Researcher: The target is a DUF4279 domain-containing protein from Hymenobacter, possibly just one domain of it: MKNEIDVRLCFWEFEDLPPEAITEMLGVEPTKVMRQGEPRGPKGLRVWPYNGWVWEASADKSVPFEDQCTTVLDLLVAHRDAVLSFCHRCTPELSCALRVYVDNGESTPSVHLNTRYHALASEFNLSFDLDLYCMPNGEAQA

The starting binder is a nanobody: QVQLVESGGGLVQAEGSLRLSCLVSGDLFSTSSLGWYRQAPGKQREFVARINPKGMTAYADSVRGRFTISKDNSKKTLYLQMGSLQPEDTAVYYCRLRSDGDYWGQGTQVTVSS

In silico complex, binder last:
């Protein structure tokens, strides 16, 4: 019942390069890759509608948002020219999923987007997405 | 079923402007990725611009700064505002909708004379 913070760098809907090219340009292995047209689901009856490349900033989901965000921004800056070569032709996204357990004794997680974030997001065509999951704290309702 | 109908193509002088429209039938408009592609004679079809359900846009380098993609969810219409047109922009322009399926319009001719 601990709160979880999952910050991800995502590139969506790229068409003119394979996901492996993003891996090579950024020098990190993605957490997940989606390939347009590949089967998905238990029977393979649906397909991915577009390409995706997803990299989680931290395996430890207790790391504060600001530290995970800094990890993503530092990666982008370290590979600035490579990112700029394709970022306007796809959908770059910094995604945050928060799983918050009500009344679990923890401080509510903080999400702060500072001026460095805003400057780099403008440069790299980077959008921000937040998914908030408000969870009951175990069997408190039983 | 999804149907896409382009309009607004035609003949225009260099440095001119055109606005393309794509009317989308069915229920997938607001939840799908929408885009414009073009194909010049003897060349492969190429990406021009895209707008996703969250309103995020992307552009080919050759058109960035000159073209603007937009949409109107209430009219189920995708737009491409084309400015500073050059002869190399001459092509058939196609509207595309991507969801679980991949849908294309019939295309509209844009011709830019020097």
């Amino acid at each position: 019942m601990k709160n979880e913070i999952d910050v991800r760098l995502c590139f969506w809907e790229f068409e003119d390069l394979p996901p492996e090219a993003i891996t090579e340009m950024l020098g990190v292995e993605p957490t997940k890759v989606m390939r347009q047209g590949e089967p998905r689901g238990p029977k393979g009856l649906r397909v991915w509608p577009y390409n995706g490349w997803v990299w989680e900033a931290s395996a430890d989901k207790s790391v504060p948002f600001e530290d995970q965000c800094t990890t993503v921004l530092d990666l982008l800056v370290a590979h600035r020219d490579a990112v700029l070569s394709f970022c306007h032709r796809c959908t770059p996204e910094l995604s945050c999923a928060l799983r918050v357990y009500v009344d679990n004794g923890e401080s509510t997680p903080s999400v702060h987007l500072n001026t460095r974030y805003h400057a780099l997001a403008s440069e790299f065509n980077l959008s921000f997405d937040l998914d908030l999951y408000c969870m009951p704290n175990g069997e408190a309702q039983a | 079923q999804v149907q896409l109908v382009e309009s607004g193509g035609g003949l225009v002088q260099a440095e001119g402007s055109l606005r393309l429209s794509c009317l989308v039938s069915g229920d997938l408009f607001s939840t799908s990725s929408l885009g414009w592609y073009r194909q010049a004679p003897g060349k492969q079809r190429e990406f021009v611009a895209r707008i996703n359900p969250k309103g995020m846009t992307a552009y080919a380098d050759s058109v960035r700064g000159r073209f603007t993609i937009s949409k109107d969810n209430s009219k189920k219409t995708l737009y491409l505002q084309m400015g500073s047109l050059q002869p190399e922009d001459t092509a058939v322009y196609y509207c595309r909708l991507r969801s679980d399926g991949d849908y294309w319009g019939q295309g509209t001719q844009v011709t830019v004379s020097s």

Where do they meet?

Modeller: At a site spanning the target's Glu13 and Glu15, its stretch from His88 to Thr91, and Asp129. The binder contributes all three CDR loops and some framework, numbered sequentially along the chain. Every structure and binding effect here is a computed prediction, not a measurement. Each step makes replacements in the reference, the best binder so far.

Researcher: The first step is Pro53Asp with Met56Asn, in CDR2. Pro53 has no steady contact, and Met56 rests against the target's Thr91 and Ser127. Does predicted binding go down?

Modeller: No, it rises sharply, and this becomes the reference. Asp53 has no steady partner either, Asn56 keeps only Thr91, and the binder's Arg50 loses a hydrogen bond to Thr91. The contacts don't explain the gain.

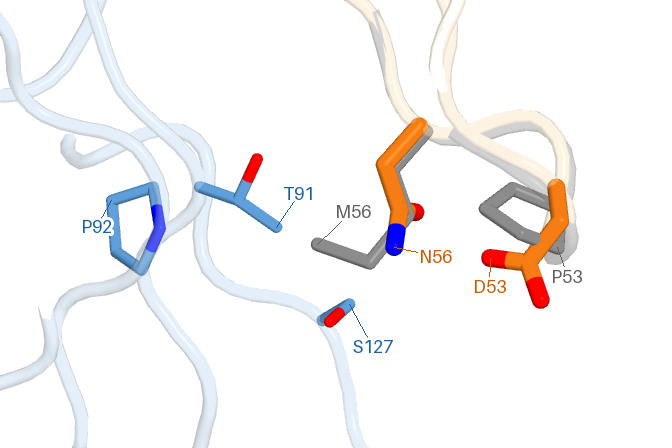
Met56Asn and Pro53Asp by target Thr91 and Ser127, with old side chains gray, new ones orange and target residues blue. Only one of the repeated predictions is pictured each time, with dashes for its possible hydrogen bonds; only those that persist from model to model count as bonds in the text.

Researcher: Take Arg50Ser in CDR2 and Arg96Ser in CDR3. Arg50 forms salt bridges with the target's Glu13 and Glu15 and hydrogen-bonds to the backbone of Glu13 and Arg89. Arg96 also pairs with Glu15. Is the expected effect affinity-enhancing or affinity-reducing?

Modeller: Strongly reducing, in the prediction. The binder no longer has a reliable placement, probably because short, neutral serines can neither reach the glutamates nor balance their charge.

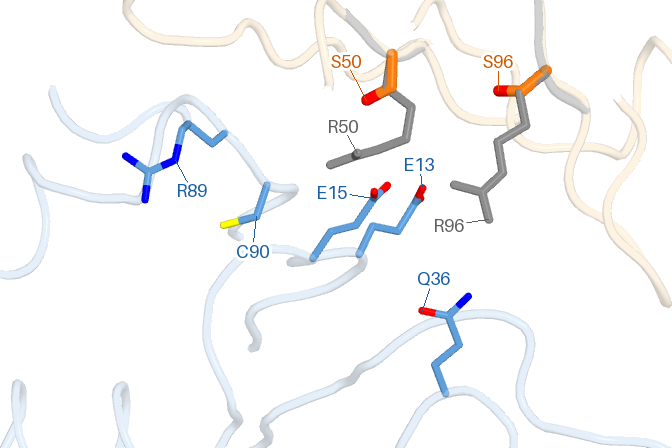
Arg50Ser and Arg96Ser, overlaid on the reference pose near target Glu13 and Glu15.

Researcher: Asn56Tyr comes with Arg98Ile in CDR3. Asn56 touches the target's Thr91, and Arg98 pairs with its Glu15. Weaker or stronger?

Modeller: Much weaker, as modelled. Tyr56 lies against the target's Ser127, and Ile98 against its Pro49 and Tyr50. The salt bridge goes, as do hydrogen bonds from binder Arg50 and Thr57 to target Arg89 and Asn125. The bulky tyrosine may displace CDR2, though the lost charge could also matter.

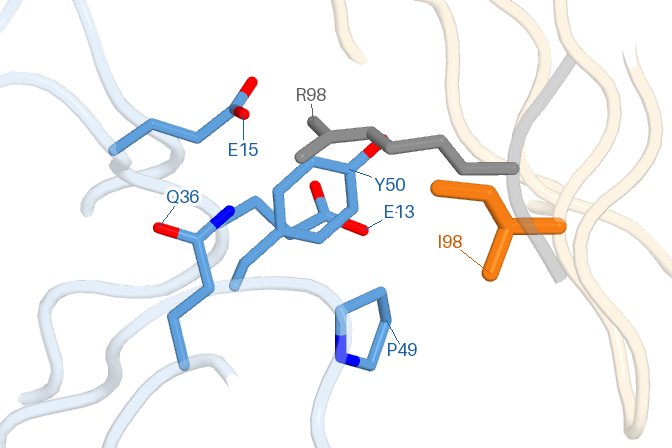
Arg98Ile near target Glu15, Pro49 and Tyr50.

Researcher: Consider Thr57Leu in CDR2, with Arg96Lys. Thr57's backbone hydrogen-bonds to the target's Asn125, and Arg96 pairs with its Glu15. Do they improve the fit?

Modeller: Yes, predicted binding improves, and both carry forward. Leu57 keeps the backbone bond, and Lys96, still positive, keeps the salt bridge. With the same contacts on both sides, the source of the gain is unclear.

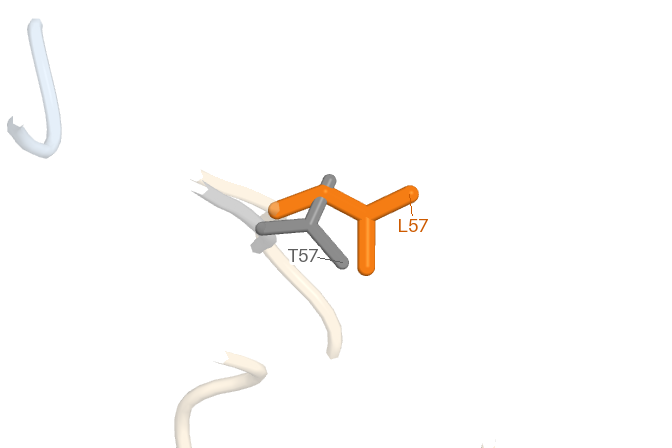
Thr57Leu, with no target residue close enough to be drawn.

Researcher: Ser33Gly in CDR1 is paired with Arg50Ile. Ser33 hydrogen-bonds to the target's Glu13, and Arg50 engages both glutamates. True or false: this makes a weaker binder.

Modeller: True, it is predicted to be far weaker, with no dependable pose. Neither glycine nor isoleucine offers a side-chain hydrogen bond, which likely leaves Glu13 short of partners.

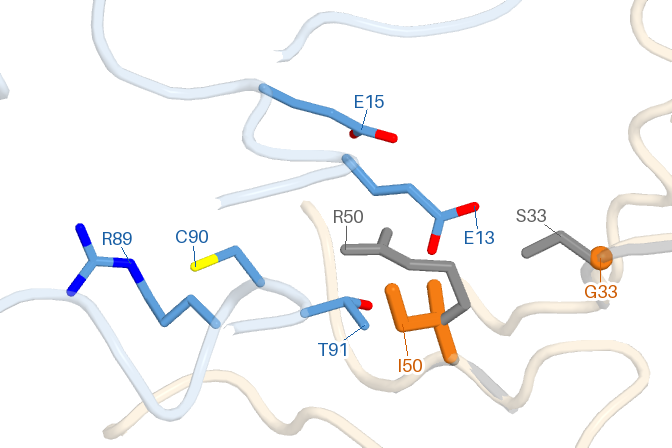
Arg50Ile and Ser33Gly, overlaid on the reference pose near target Glu13 and Glu15.

Researcher: What about Lys54Arg in CDR2, with Asn56Phe and Arg98Tyr? Lys54 pairs with the target's Asp129, and Asn56 touches its Thr91. Arg98 now bridges both glutamates and leans on target Pro49 and Tyr50. Up, down or flat?

Modeller: Computed binding is far down, and the placement becomes uncertain. Position 54 stays positive, so suspicion falls on another ring at 56 and another lost charge at 98, but none is tested alone.

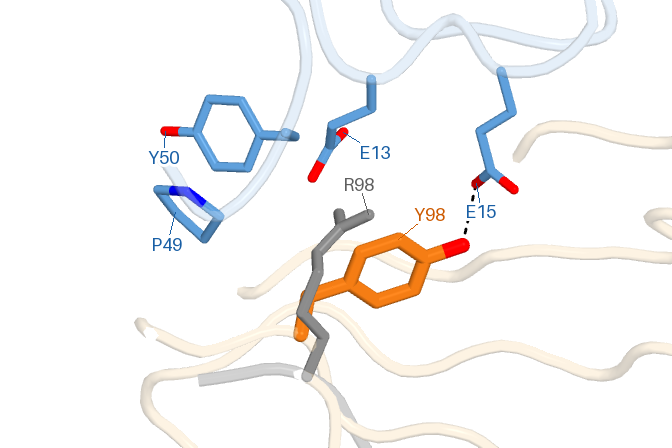
Arg98Tyr near target Glu13, Glu15, Pro49 and Tyr50.

Researcher: Ser33Phe and Arg50Ala replace two residues that hydrogen-bond to the target's Glu13. After these, does predicted binding fall?

Modeller: Yes, steeply, and no convincing pose emerges. Alanine removes the arginine's reach and charge, while phenylalanine brings a nonpolar ring toward a carboxylate. Either could be costly.

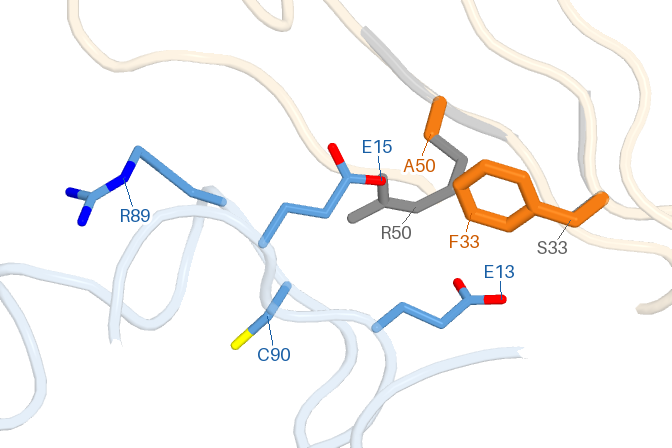
Arg50Ala and Ser33Phe, overlaid on the reference pose near target Glu13 and Glu15.

Researcher: In CDR3, take Lys96Arg, Arg98Lys and Ser99Asp. Lys96 pairs with the target's Glu15, Arg98 contacts its two glutamates, Pro49 and Tyr50, and Ser99 only grazes Pro49. Should we expect enhanced or reduced affinity?

Modeller: Enhanced affinity is predicted, so all three enter the reference. Arg96 holds Glu15, Lys98 keeps the packing without the salt bridges, and Asp99 still just brushes Pro49. The binder's Ser33 and Arg50 now lie against target Tyr50. Glu13 loses its bond to Ser33 and its salt bridge to Arg50, but gains a hydrogen bond from binder Asn52. Better packing around Tyr50 may outweigh the lost ion pairs.

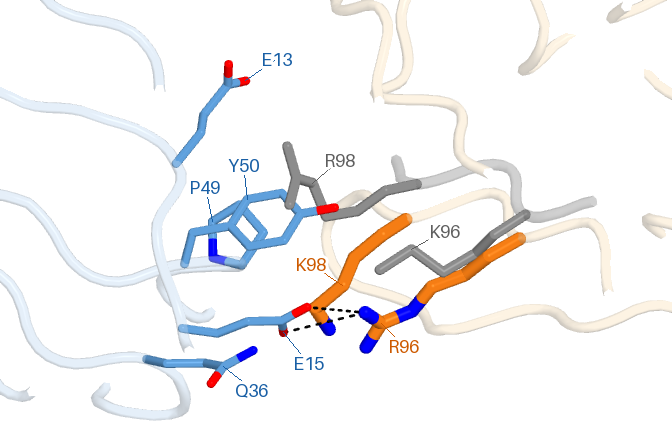
Arg98Lys and Lys96Arg near target Glu15, Pro49 and Tyr50.

Researcher: Take Arg50Leu with Lys54Asn. Arg50 bonds to the target's Glu13 backbone and sits against Glu13 and Tyr50, while Lys54 pairs with its Asp129. Is that binder weaker or stronger?

Modeller: Far weaker by prediction, with no settled position on the target. Leucine cannot make the hydrogen bond, and asparagine cannot make the salt bridge, so CDR2 probably loses two anchors.

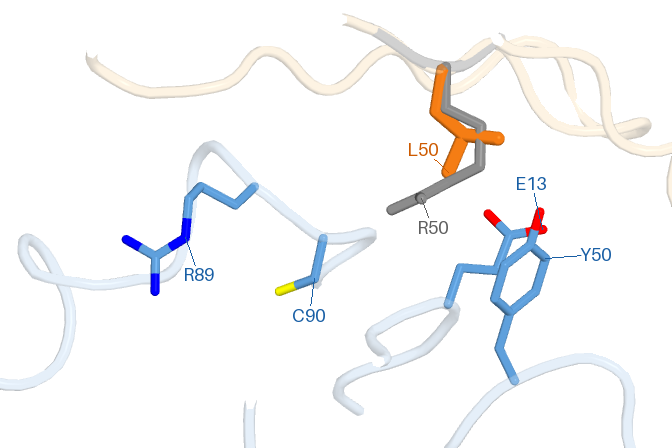
Arg50Leu, overlaid on the reference pose near target Glu13 and Tyr50.

Researcher: Leu57Val and Ala58Thr in CDR2 come with Asp100Ser in CDR3. Leu57's backbone bonds to the target's Asn125, Ala58 nestles against its Arg89 and Cys90, and Asp100 touches its Arg46. Does complementarity improve?

Modeller: No, modelled binding worsens greatly. Val57 keeps its bond, and Thr58 touches target His88. New hydrogen bonds join Thr58 and Ser100 to the backbones of target Cys90 and Val47, and binder Arg64 to His88. But the binder's Tyr59 loses its backbone-to-backbone bond with His88, and its Arg50 leaves Tyr50. The larger, branched threonine may pry apart a close backbone fit.

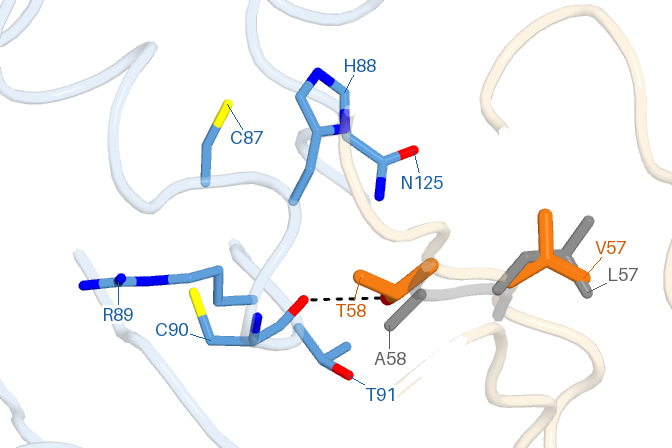
Ala58Thr and Leu57Val near target His88, Arg89, Cys90 and Asn125.

Researcher: Consider Ser33Gln, Arg50Gly and Asp100His. Ser33 and Arg50 lie against the target's Tyr50, Arg50 also holds its Glu13, and Asp100 touches its Arg46. True or false: binding weakens.

Modeller: True, the predicted loss is large, and the pose is unresolved. Glycine removes the whole side chain at 50, plausibly the main cost, although histidine also removes a negative charge beside Arg46.

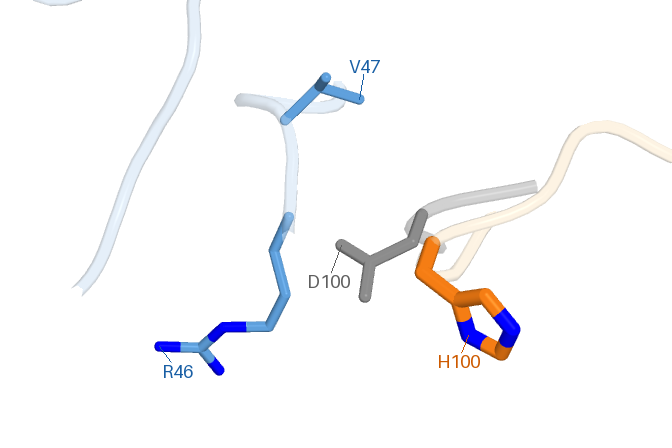
Asp100His, overlaid on the reference pose near target Arg46 and Val47.

Researcher: How about Arg50Lys, Leu57Ile and Lys98Tyr? On the target, Arg50 contacts Glu13 and Tyr50, Leu57 bonds to Asn125, and Lys98 covers Pro49 and Tyr50. Is binding up, down or flat?

Modeller: Well down, in the prediction. Lys50 keeps Glu13 and pairs with Glu15, while Tyr98 keeps the packing and bonds to Glu13. Binder Asp100 even gains a salt bridge with target Arg40. However, Ile57 loses the Asn125 bond, and binder positions 33 and 50 both leave Tyr50. Those losses may matter more than the added polar contacts.

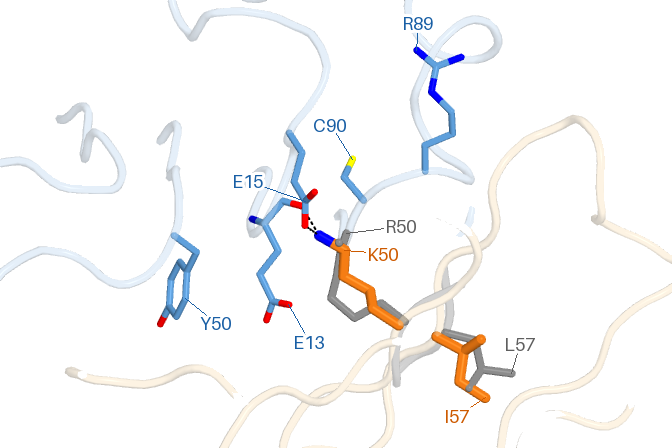
Arg50Lys and Leu57Ile, with target Glu13, Glu15 and Tyr50.

Researcher: Leu57Asn, Arg96Tyr and Asp100Leu replace the partners of the target's Asn125, Glu15 and Arg46, respectively. Does computed binding drop?

Modeller: Yes, heavily, and the binder cannot be placed with confidence. CDR3 loses a positive charge facing a glutamate and a negative one near an arginine, which likely spoils its electrostatic match.

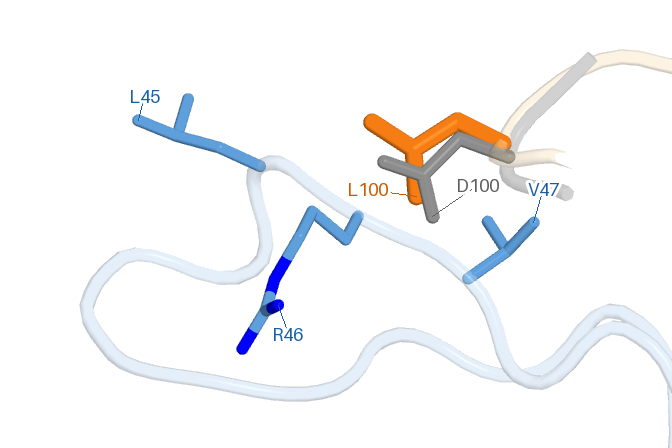
Asp100Leu, overlaid on the reference pose near target Arg46 and Val47.

Researcher: Take Ser33Arg, Arg50Phe and Arg96Ala. Ser33 touches the target's Tyr50, Arg50 its Tyr50 and Glu13, and Arg96 its Glu15. Enhancing or reducing?

Modeller: It is expected to reduce affinity greatly, and no trustworthy pose appears. An arginine at 33 apparently cannot stand in for the two removed, suggesting that the placement of charge matters.

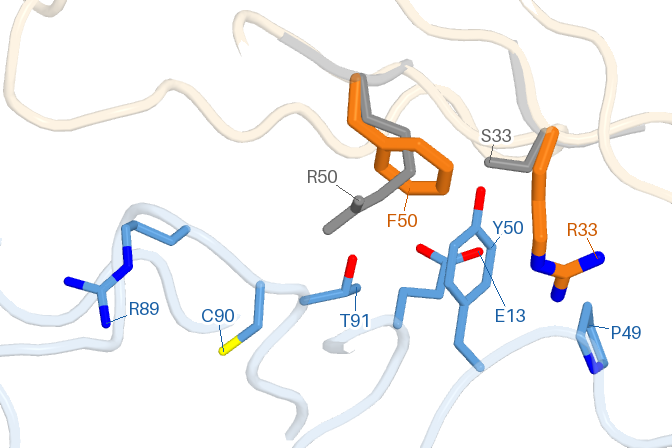
Arg50Phe and Ser33Arg, overlaid on the reference pose near target Glu13 and Tyr50.

Researcher: Asn52Phe in CDR2 comes with Arg96Gly and Lys98Asn. Asn52 hydrogen-bonds to the target's Glu13, Arg96 pairs with its Glu15, and Lys98 rests on its Pro49 and Tyr50. Stronger or weaker?

Modeller: Predicted to be much weaker, without a clear binding pose. Each glutamate loses a partner, and the shorter asparagine probably covers less of Pro49 and Tyr50.

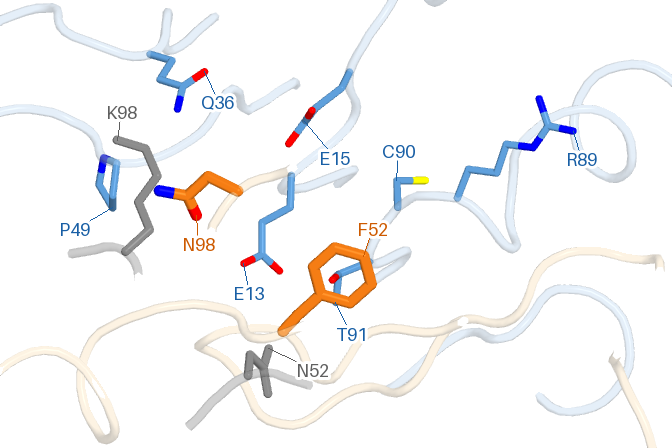
Asn52Phe and Lys98Asn near target Glu13, Glu15 and Pro49.

Researcher: Which design is best overall?

Modeller: The reference from the eighth step, with a confidently modelled interface and far better predicted binding than the start. It carries Pro53Asp, Met56Asn, Thr57Leu, Arg98Lys and Ser99Asp, with Arg96 restored: QVQLVESGGGLVQAEGSLRLSCLVSGDLFSTSSLGWYRQAPGKQREFVARINDKGNLAYADSVRGRFTISKDNSKKTLYLQMGSLQPEDTAVYYCRLKDDGDYWGQGTQVTVSS

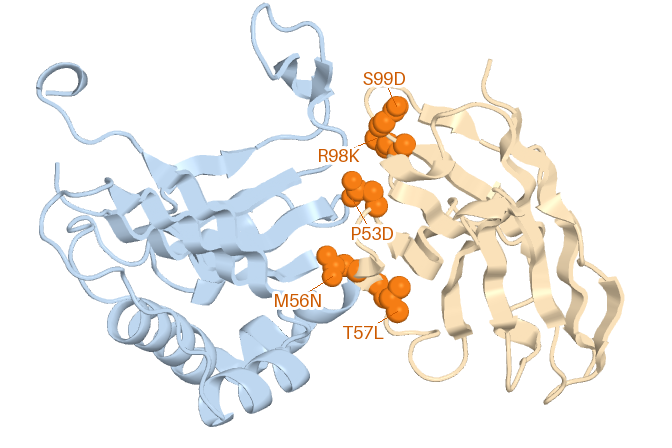
The final complex, with the target pale blue, the binder pale orange and side chains that differ from the start as orange spheres.

Researcher: What does this target want from a binder?

Modeller: The predictions favor positive and polar side chains facing its Glu13 and Glu15: the binder's Arg50 and Asn52, framework Tyr37, and arginine or lysine at 96. They favor a long, basic residue at 98 over the target's Pro49 and Tyr50, with small Ser33 alongside. The binder's Lys54 and Asp61 pair with target Asp129 and Arg89, and Asp100 sits by Arg46. CDR2 does best with Asn56, Leu57 and a small Ala58, keeping backbone bonds from 57 and 59 to target Asn125 and His88.

They disfavor replacing Arg50, neutralizing 96 or 98, putting a ring at 56, or enlarging 58, even when new hydrogen bonds appear. Every replacement came with others, so these preferences remain inferences from combinations.